Refining a minibinder against a Lactococcus diguanylate cyclase

The target is a diguanylate cyclase from Lactococcus, possibly just one domain of it. The site spans a helical stretch, neighbouring strands and adjoining loops.

Target sequence: MTRERNQKDEDTKTFIEEQGLIHLPTGQFDLKLLRTMLNMMPFEIDLIDADDNFIYFTDSDTRMHHRTTEQLNQELLSLHPEKPEHIRPTVQKILESFHDGTASHYEQWFPMAGKTCYINYYALRDCDGRYLGCMEFTGDISRIQGLRGIRTPHNSGKSE

The starting binder is a helical miniprotein of 92 residues: GEEDEEDEKLVAAIAEALLEFAEEQADKAEEAAENGEDFEEIEEAIEILFEMFQALYNKFEDNEEVADQIEDGESELMSYGIRVLILKSQAQ

The two are predicted to dock like this:
Amino acid sequence: MTRERNQKDEDTKTFIEEQGLIHLPTGQFDLKLLRTMLNMMPFEIDLIDADDNFIYFTDSDTRMHHRTTEQLNQELLSLHPEKPEHIRPTVQKILESFHDGTASHYEQWFPMAGKTCYINYYALRDCDGRYLGCMEFTGDISRIQGLRGIRTPHNSGKSE
Amino acid sequence: GEEDEEDEKLVAAIAEALLEFAEEQADKAEEAAENGEDFEEIEEAIEILFEMFQALYNKFEDNEEVADQIEDGESELMSYGIRVLILKSQAQ
């Protein structure tokens, strides 16, 4: 199972890297560059589609939220524990507010495990306002909070 | 050891009390939203709860099992925090 899934994932990545090209009003680039760019960022992205299924996560060693490919294409609520009992209803309220248009963004920051966790939930909408899905943007901003002085090519910088 | 087990029990009791208080704040937030009241005291209480969990983590971070337990509590507190935020945004 896991070996076959990994081989299929590798085959899919190879196909996309050879053939995918993205054209946007502001430029063009291939899917290999896009995947590389997304996985290089010090922040992680999780995507949920308009049917509330978990469909994508950036794959970096620095992720704060552990994700696996087995979680893909499952309903987001089912990926959260039933206990404590408030967890799933809270996730549902976020999604409902995005679906009905009463909200499009929630921003949080707080200490977690000795780091400062910075989380944003975004409703993604097309130009007609149609809900496309949700993006969760997460990162550890502890180092950024500690930056001091100036860092340039001529000095090492400081992060106190 | 015995000290580790005592620390696990102590942290579990503290975390449970803090999370019960967080639930009370979420309940107050529902009432505040219904009654058109402000959220200042509720938000301050949630902030203090995060600070208290951070102090717990700093004290016990070298005990991996206790630190994991504290992180679970921080995640639960985060869920109460976003619930309060949602209620505040809907009341405006």

The binder's third helix runs across the target's helical residues His86 and Ile94 and strand residues Tyr106, Gln108 and Phe110. Its second helix meets target Phe110, Pro111 and the loop at Ala113 and Gly114. All structures and binding effects here are model predictions, not experimental findings. Each design is made from, and compared with, the best so far, the incumbent. Mutated residues are always the binder's.

The first design puts alanine in place of Ile82, and the modelled interaction gets weaker. From the third helix, isoleucine reaches target Ile94, Tyr106, Gln108 and Tyr121, whereas alanine only grazes Thr90 and Gln108. A methyl group probably leaves this largely hydrophobic recess underfilled. Binder Glu76 also loses touch with target His86.

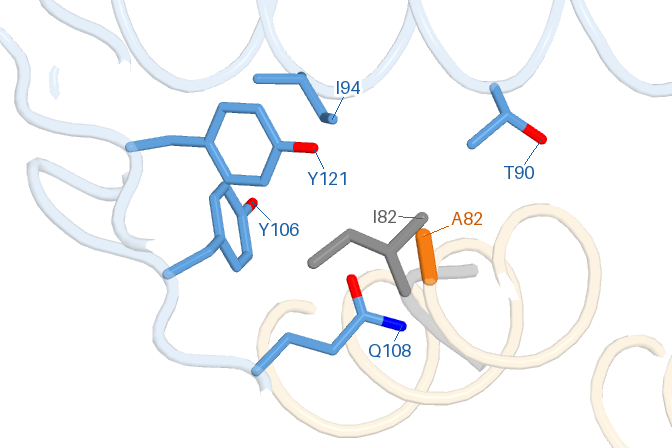
Alanine in place of Ile82 near target Ile94, Tyr106, Gln108 and Tyr121, with the old side chain gray, the new one orange and target residues blue. These views use one predicted model apiece and draw its polar contacts as dashes; the text follows the consensus of the predictions, so the two can differ.

Leucine in place of Tyr57, on the second helix, is predicted to be severely damaging. Tyrosine lies against target Ala113 and Gly114 and hydrogen-bonds to the Ala113 backbone. With leucine, the binder cannot be placed reliably. A shorter, branched side chain may cover this loop poorly compared with a flat ring.

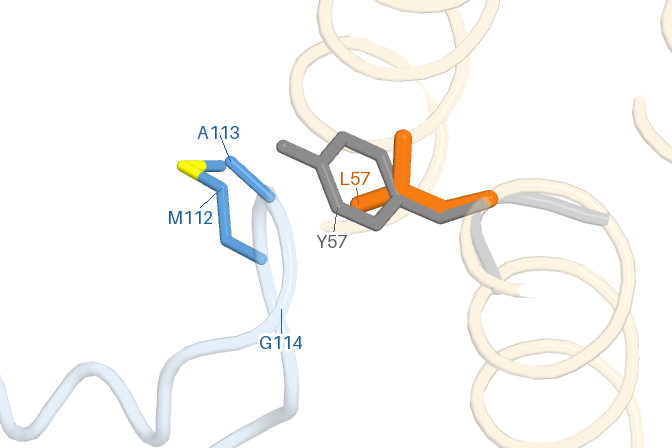
Leucine in place of Tyr57, laid onto the earlier design's pose, with target Met112, Ala113 and Gly114.

Methionine in place of Ile86 is predicted to be harmful. This third-helix isoleucine rests against target Lys93, Ile94 and Tyr106. The mutant's placement is uncertain, so its contacts cannot be read, but a flexible chain may be a poor substitute for a compact, branched one.

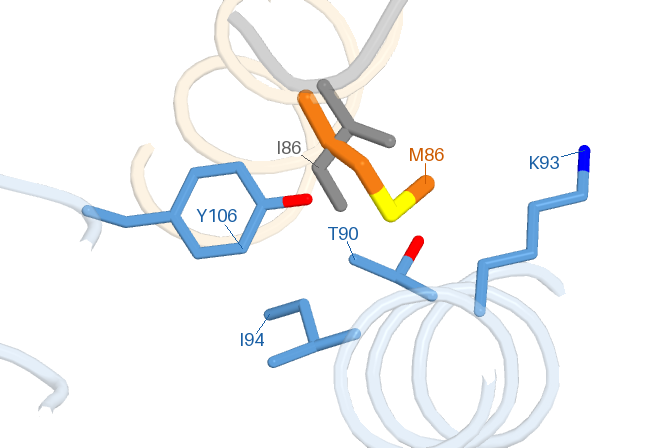
Methionine in place of Ile86, with target Thr90, Lys93, Ile94 and Tyr106.

With phenylalanine in place of Gly81, the modelled interaction gets much weaker. Glycine just brushes target Gln108, and the mutant has no dependable docking arrangement. The third helix probably passes too close to the target's strand here to admit a ring.

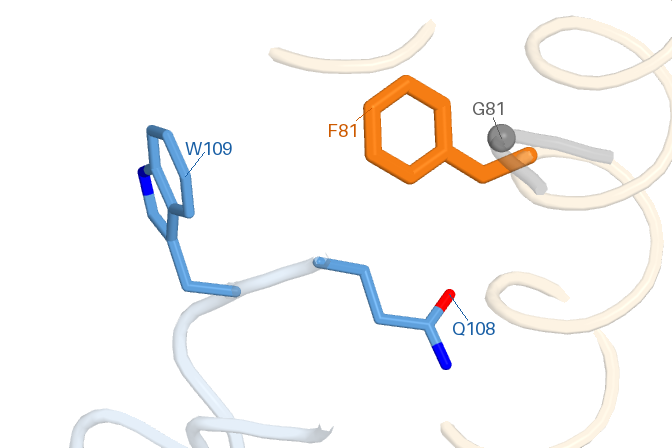
Phenylalanine in place of Gly81, with target Gln108 and Trp109.

Methionine in place of Tyr80 is predicted to be damaging. Both side chains touch target His86, though an aromatic ring may suit the imidazole better. Binder Ser79 and Ile82 gain contacts with target Ile87 and Thr90, respectively, but binder Glu23 comes near target Glu85, a pairing of like charges that could add to the cost.

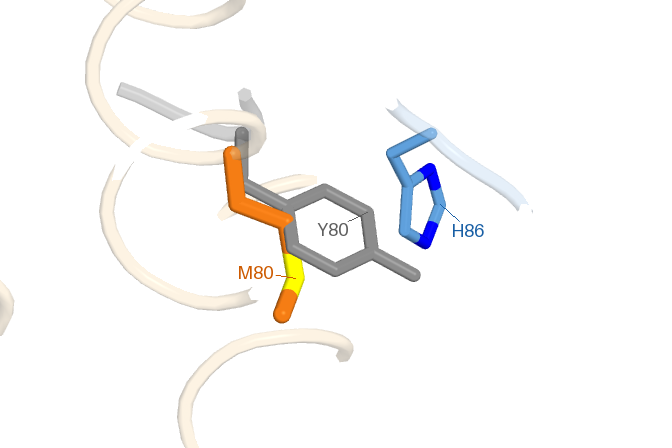
Methionine in place of Tyr80, with target His86.

Tryptophan in place of Tyr57 is predicted to be advantageous, and this design becomes the incumbent. The indole still covers target Ala113 and Gly114, although the backbone hydrogen bond is gone and binder Arg83 now approaches the similarly charged target Lys93. Taken with the leucine result, this suggests that broad aromatic surface matters more here than the hydroxyl.

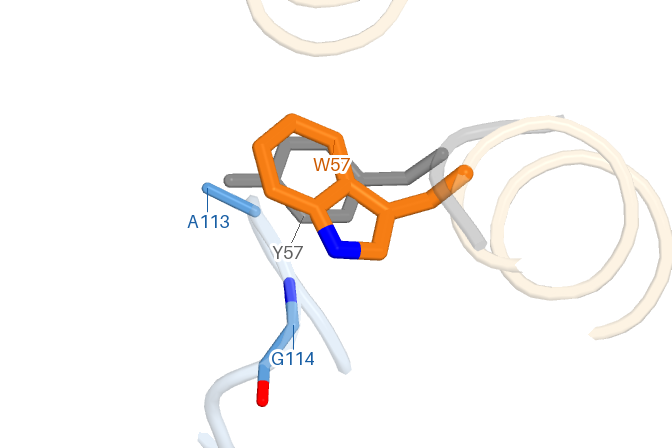
Tryptophan in place of Tyr57, with target Ala113 and Gly114.

Tryptophan in place of Tyr80 is predicted to be tolerated, with no clear gain, so tyrosine stays. Either ring leans on target His86. That histidine gains a hydrogen bond from binder Ser79 and loses one the incumbent makes through the Glu76 backbone, perhaps an even trade.

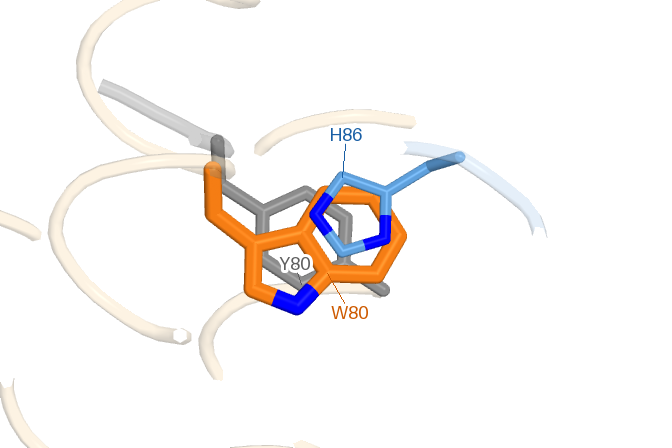
Tryptophan in place of Tyr80, with target His86.

Combining glutamine in place of Phe50 with valine in place of Tyr80 makes the modelled interaction weaker. On the second helix, glutamine keeps phenylalanine's contact with target Pro111 but loses Phe110, while valine no longer holds target His86. The binder shifts: Glu76 leaves target Pro84 and His86, Ile82 and Arg83 move against His86, and Glu71 meets target Met112. Losing either ring could be responsible.

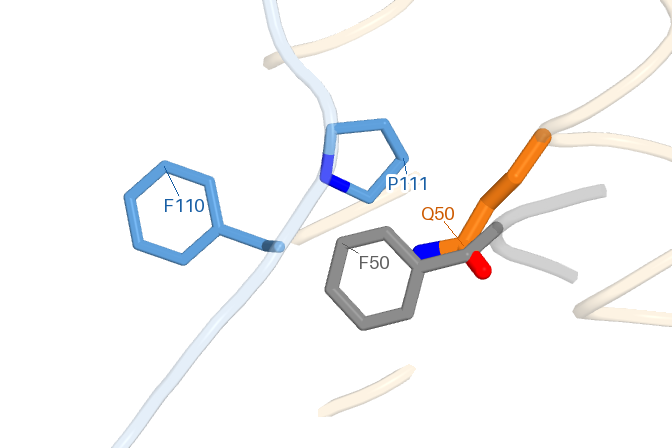
Glutamine in place of Phe50, with target Phe110 and Pro111.

Phenylalanine in place of Tyr80, together with valine in place of Ile82, is predicted to be harmful. Phenylalanine retains target His86, but valine touches only Thr90, giving up Ile94, Tyr106, Gln108 and Tyr121. Binder Gln54 also leaves target Pro111, and the backbone hydrogen bond from binder Met78 to target Gln108 disappears. The earlier alanine result points toward the shortening at 82, though this pair does not isolate it.

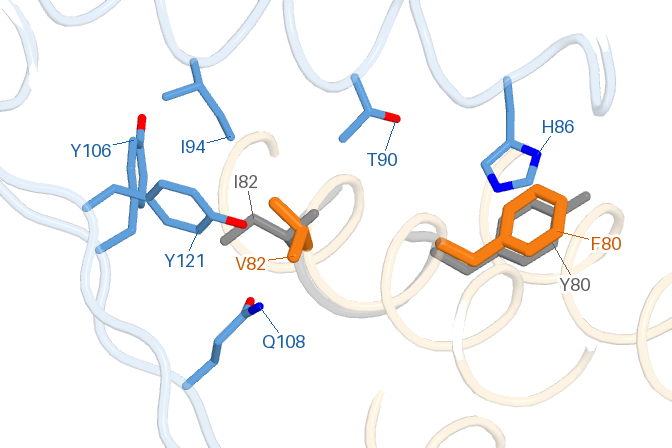
Valine in place of Ile82 and phenylalanine in place of Tyr80, with target His86, Thr90, Ile94, Tyr106, Gln108 and Tyr121.

The modelled interaction gets weaker with arginine in place of Glu76. This third-helix position keeps its contact with target Pro84 and its backbone hydrogen bond to His86, but no longer nestles against the histidine. Positive charge may be unwelcome here, although the contacts alone do not establish that.

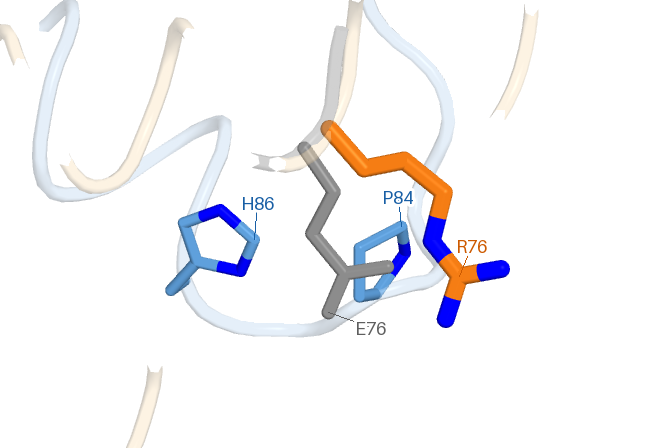
Arginine in place of Glu76, with target Pro84 and His86.

Lysine in place of Glu6 is predicted to be harmless, and the incumbent stands. Neither residue engages the target consistently from this spot on the first helix. The close approach of binder Arg83 to target Lys93 disappears, without evident benefit.

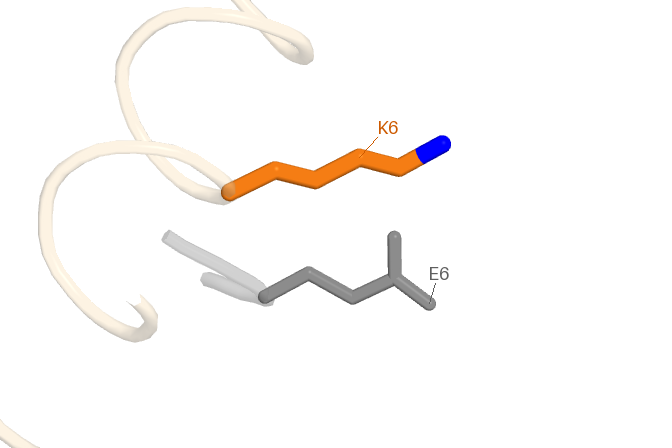
Lysine in place of Glu6, with no target residue near enough to draw.

Alanine in place of Met78 makes the modelled interaction stronger and is carried forward alongside Trp57. Both residues touch target Phe110 and hydrogen-bond through their backbone to Gln108, so the contacts do not explain the gain. Alanine favors helices and has no long chain to immobilize, either of which might contribute.

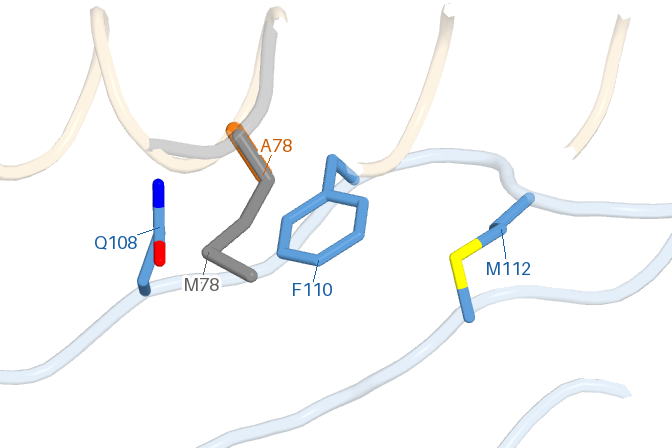
Alanine in place of Met78, with target Gln108, Phe110 and Met112.

Arginine in place of Glu74 is predicted to be very damaging. The third-helix glutamate lies along target Met112 and hydrogen-bonds to the Ala113 backbone, whereas the arginine design has no trustworthy placement. Arginine is longer and its side chain cannot accept a hydrogen bond, so it probably cannot reproduce that fit.

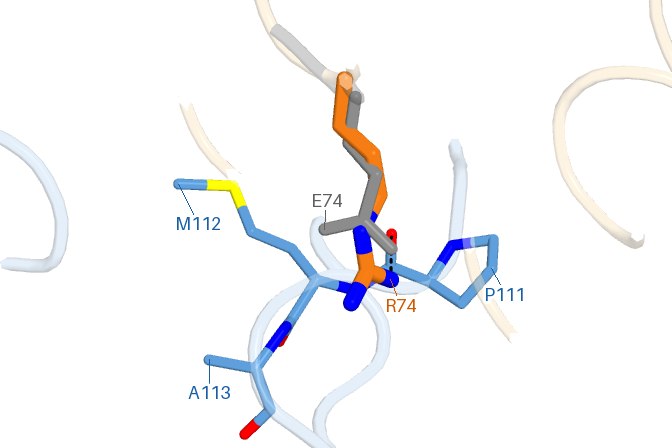
Arginine in place of Glu74, with target Pro111, Met112 and Ala113.

Leucine in place of Ile82, paired with aspartate in place of Arg83, is predicted to be helpful, and both enter the incumbent. Isoleucine at this stage touches target Tyr106, Gln108 and Tyr121; leucine trades Tyr106 for Thr90 and Ile94. Where arginine only skims the target's helix, aspartate forms a salt bridge with Lys93, as now does binder Glu30 from the first helix. Improved packing and complementary charge are both plausible, and their shares cannot be separated.

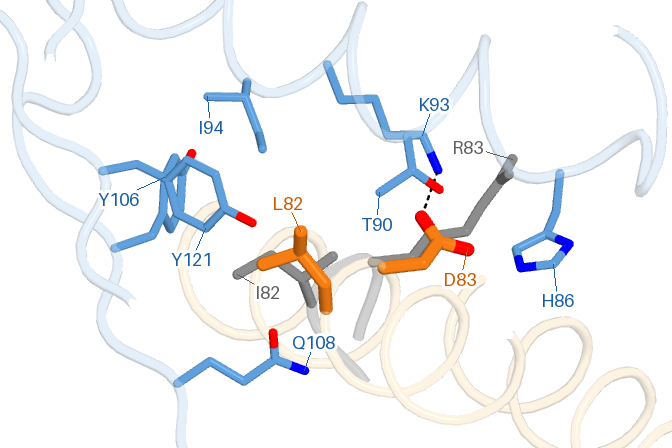
Leucine in place of Ile82 and aspartate in place of Arg83, with target Thr90, Lys93, Ile94, Tyr106, Gln108 and Tyr121.

Glutamate in place of Leu87 leaves the modelled interaction about the same and is not kept. The third-helix leucine has only a glancing contact with target Lys93, while glutamate makes a salt bridge to it. With binder Glu30 and Asp83 already attending that lysine, another acid may have little to offer.

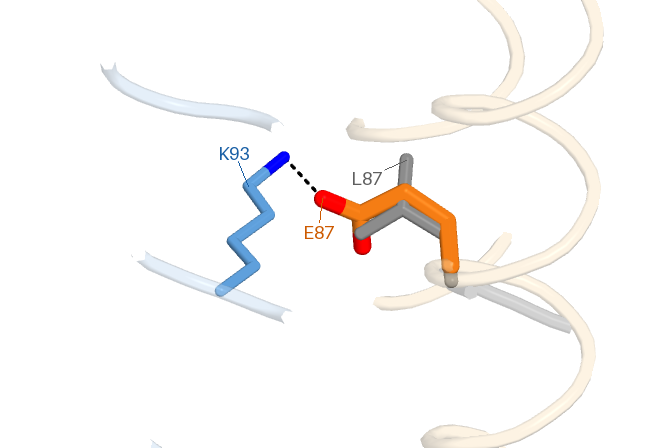
Glutamate in place of Leu87, with target Lys93.

With threonine in place of Glu71 and alanine in place of Glu74, the modelled interaction gets far weaker. In the incumbent, Glu71 lies against target Met112 and Ala113, beside the hydrogen bond from Glu74. No reliable binding arrangement emerges for the mutant. Alanine's side chain cannot make that bond and threonine has less reach, so either could loosen the hold on the loop.

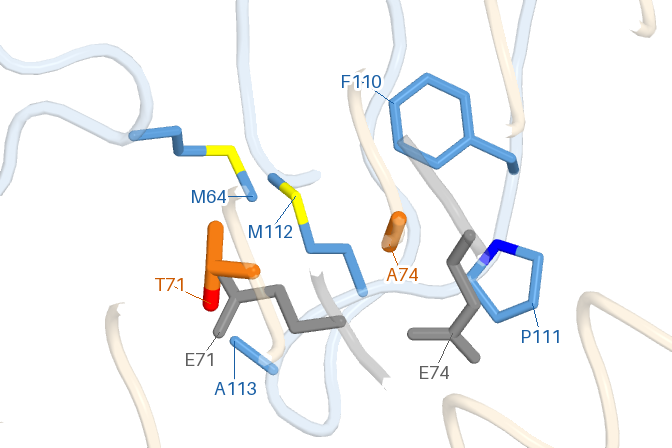
Threonine in place of Glu71 and alanine in place of Glu74, with target Phe110, Pro111, Met112 and Ala113.

Methionine in place of Phe50 and isoleucine in place of Glu76 are together predicted to be tolerated, leaving the incumbent unchanged. Methionine preserves contact with target Phe110 and Pro111, suggesting that a sizeable nonpolar chain can replace the ring. Isoleucine keeps target Pro84 but loses His86, backbone bond included. A new hydrogen bond from binder Ser79 to that histidine may compensate.

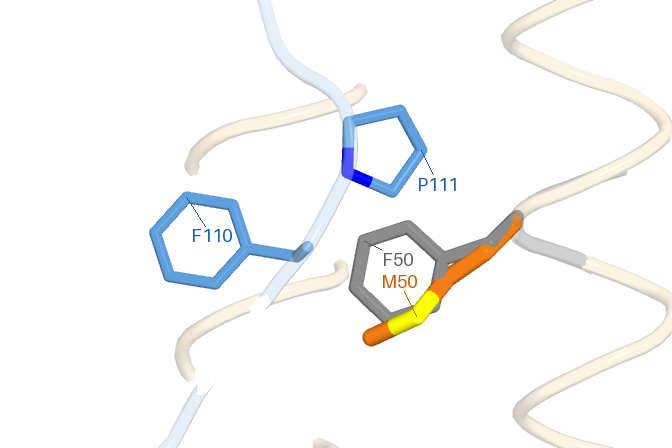
Methionine in place of Phe50, with target Phe110 and Pro111.

Glutamine in place of Glu74, with tyrosine in place of Ser79, is predicted to be advantageous, and both are adopted. Glutamine preserves the contact with target Met112 and the bond to the Ala113 backbone, so a negative charge appears unnecessary. Serine touches target His86, whereas tyrosine reaches Ile87 and the loop residue His80, also hydrogen-bonding to the latter. Binder Glu76 loses its packing against His86. Tyrosine's added surface is a plausible source of the gain, but neither mutation is tested alone.

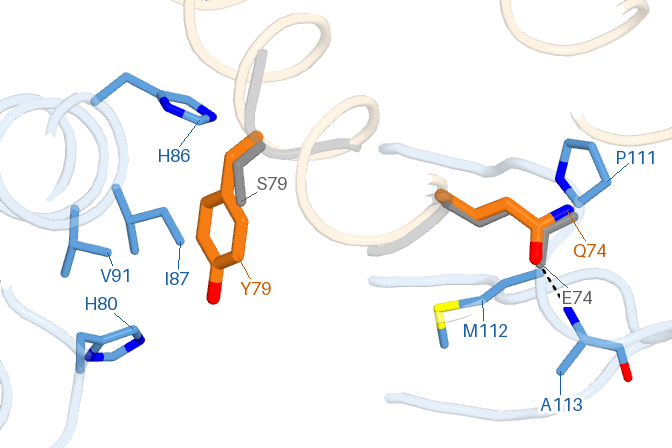
Tyrosine in place of Ser79 and glutamine in place of Glu74, with target His80, His86, Ile87, Met112 and Ala113.

That design is the best overall, carrying Trp57, Gln74, Ala78, Tyr79, Leu82 and Asp83. Its interface is modelled with confidence, and its predicted interaction is far stronger than the starting binder's.

Final sequence: GEEDEEDEKLVAAIAEALLEFAEEQADKAEEAAENGEDFEEIEEAIEILFEMFQALWNKFEDNEEVADQIEDGQSELAYYGLDVLILKSQAQ

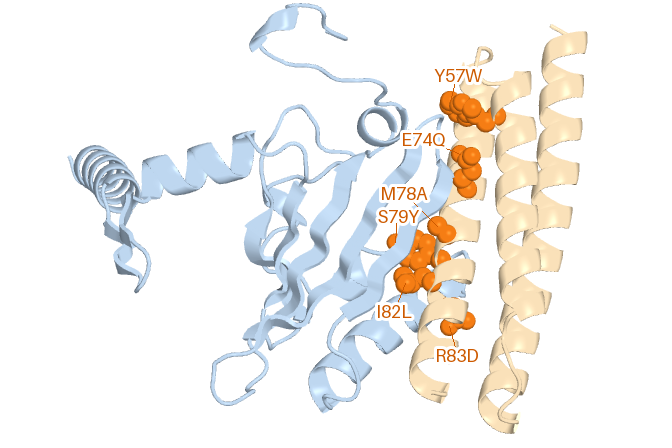
The final complex, with the target pale blue, the binder pale orange and side chains that differ from the start as orange spheres.

Against this target, the predictions favor a close-fitting third helix supported by the second. At the target's Met112 to Gly114 loop, they favor a broad aromatic at binder position 57, glutamate retained at 71, and glutamine or glutamate at 74 to bond to the backbone. Near target Phe110 and Gln108, they favor a sizeable hydrophobe at 50, alanine at 78 and glycine at 81. Leucine or isoleucine at 82 and isoleucine at 86 fill the surface around target Ile94, Tyr106 and Tyr121. Tyrosine or tryptophan at 80 suits target His86. The best design also reaches target His80 with Tyr79 and pairs Glu30 and Asp83 with target Lys93, although those features arrive alongside other changes.

The predictions argue against shrinking binder position 82, adding bulk at 81, leucine at 57, methionine at 80 or 86, arginine at 74 or 76, and shortening 71 and 74 together. A further acid beside target Lys93 brings no clear predicted gain.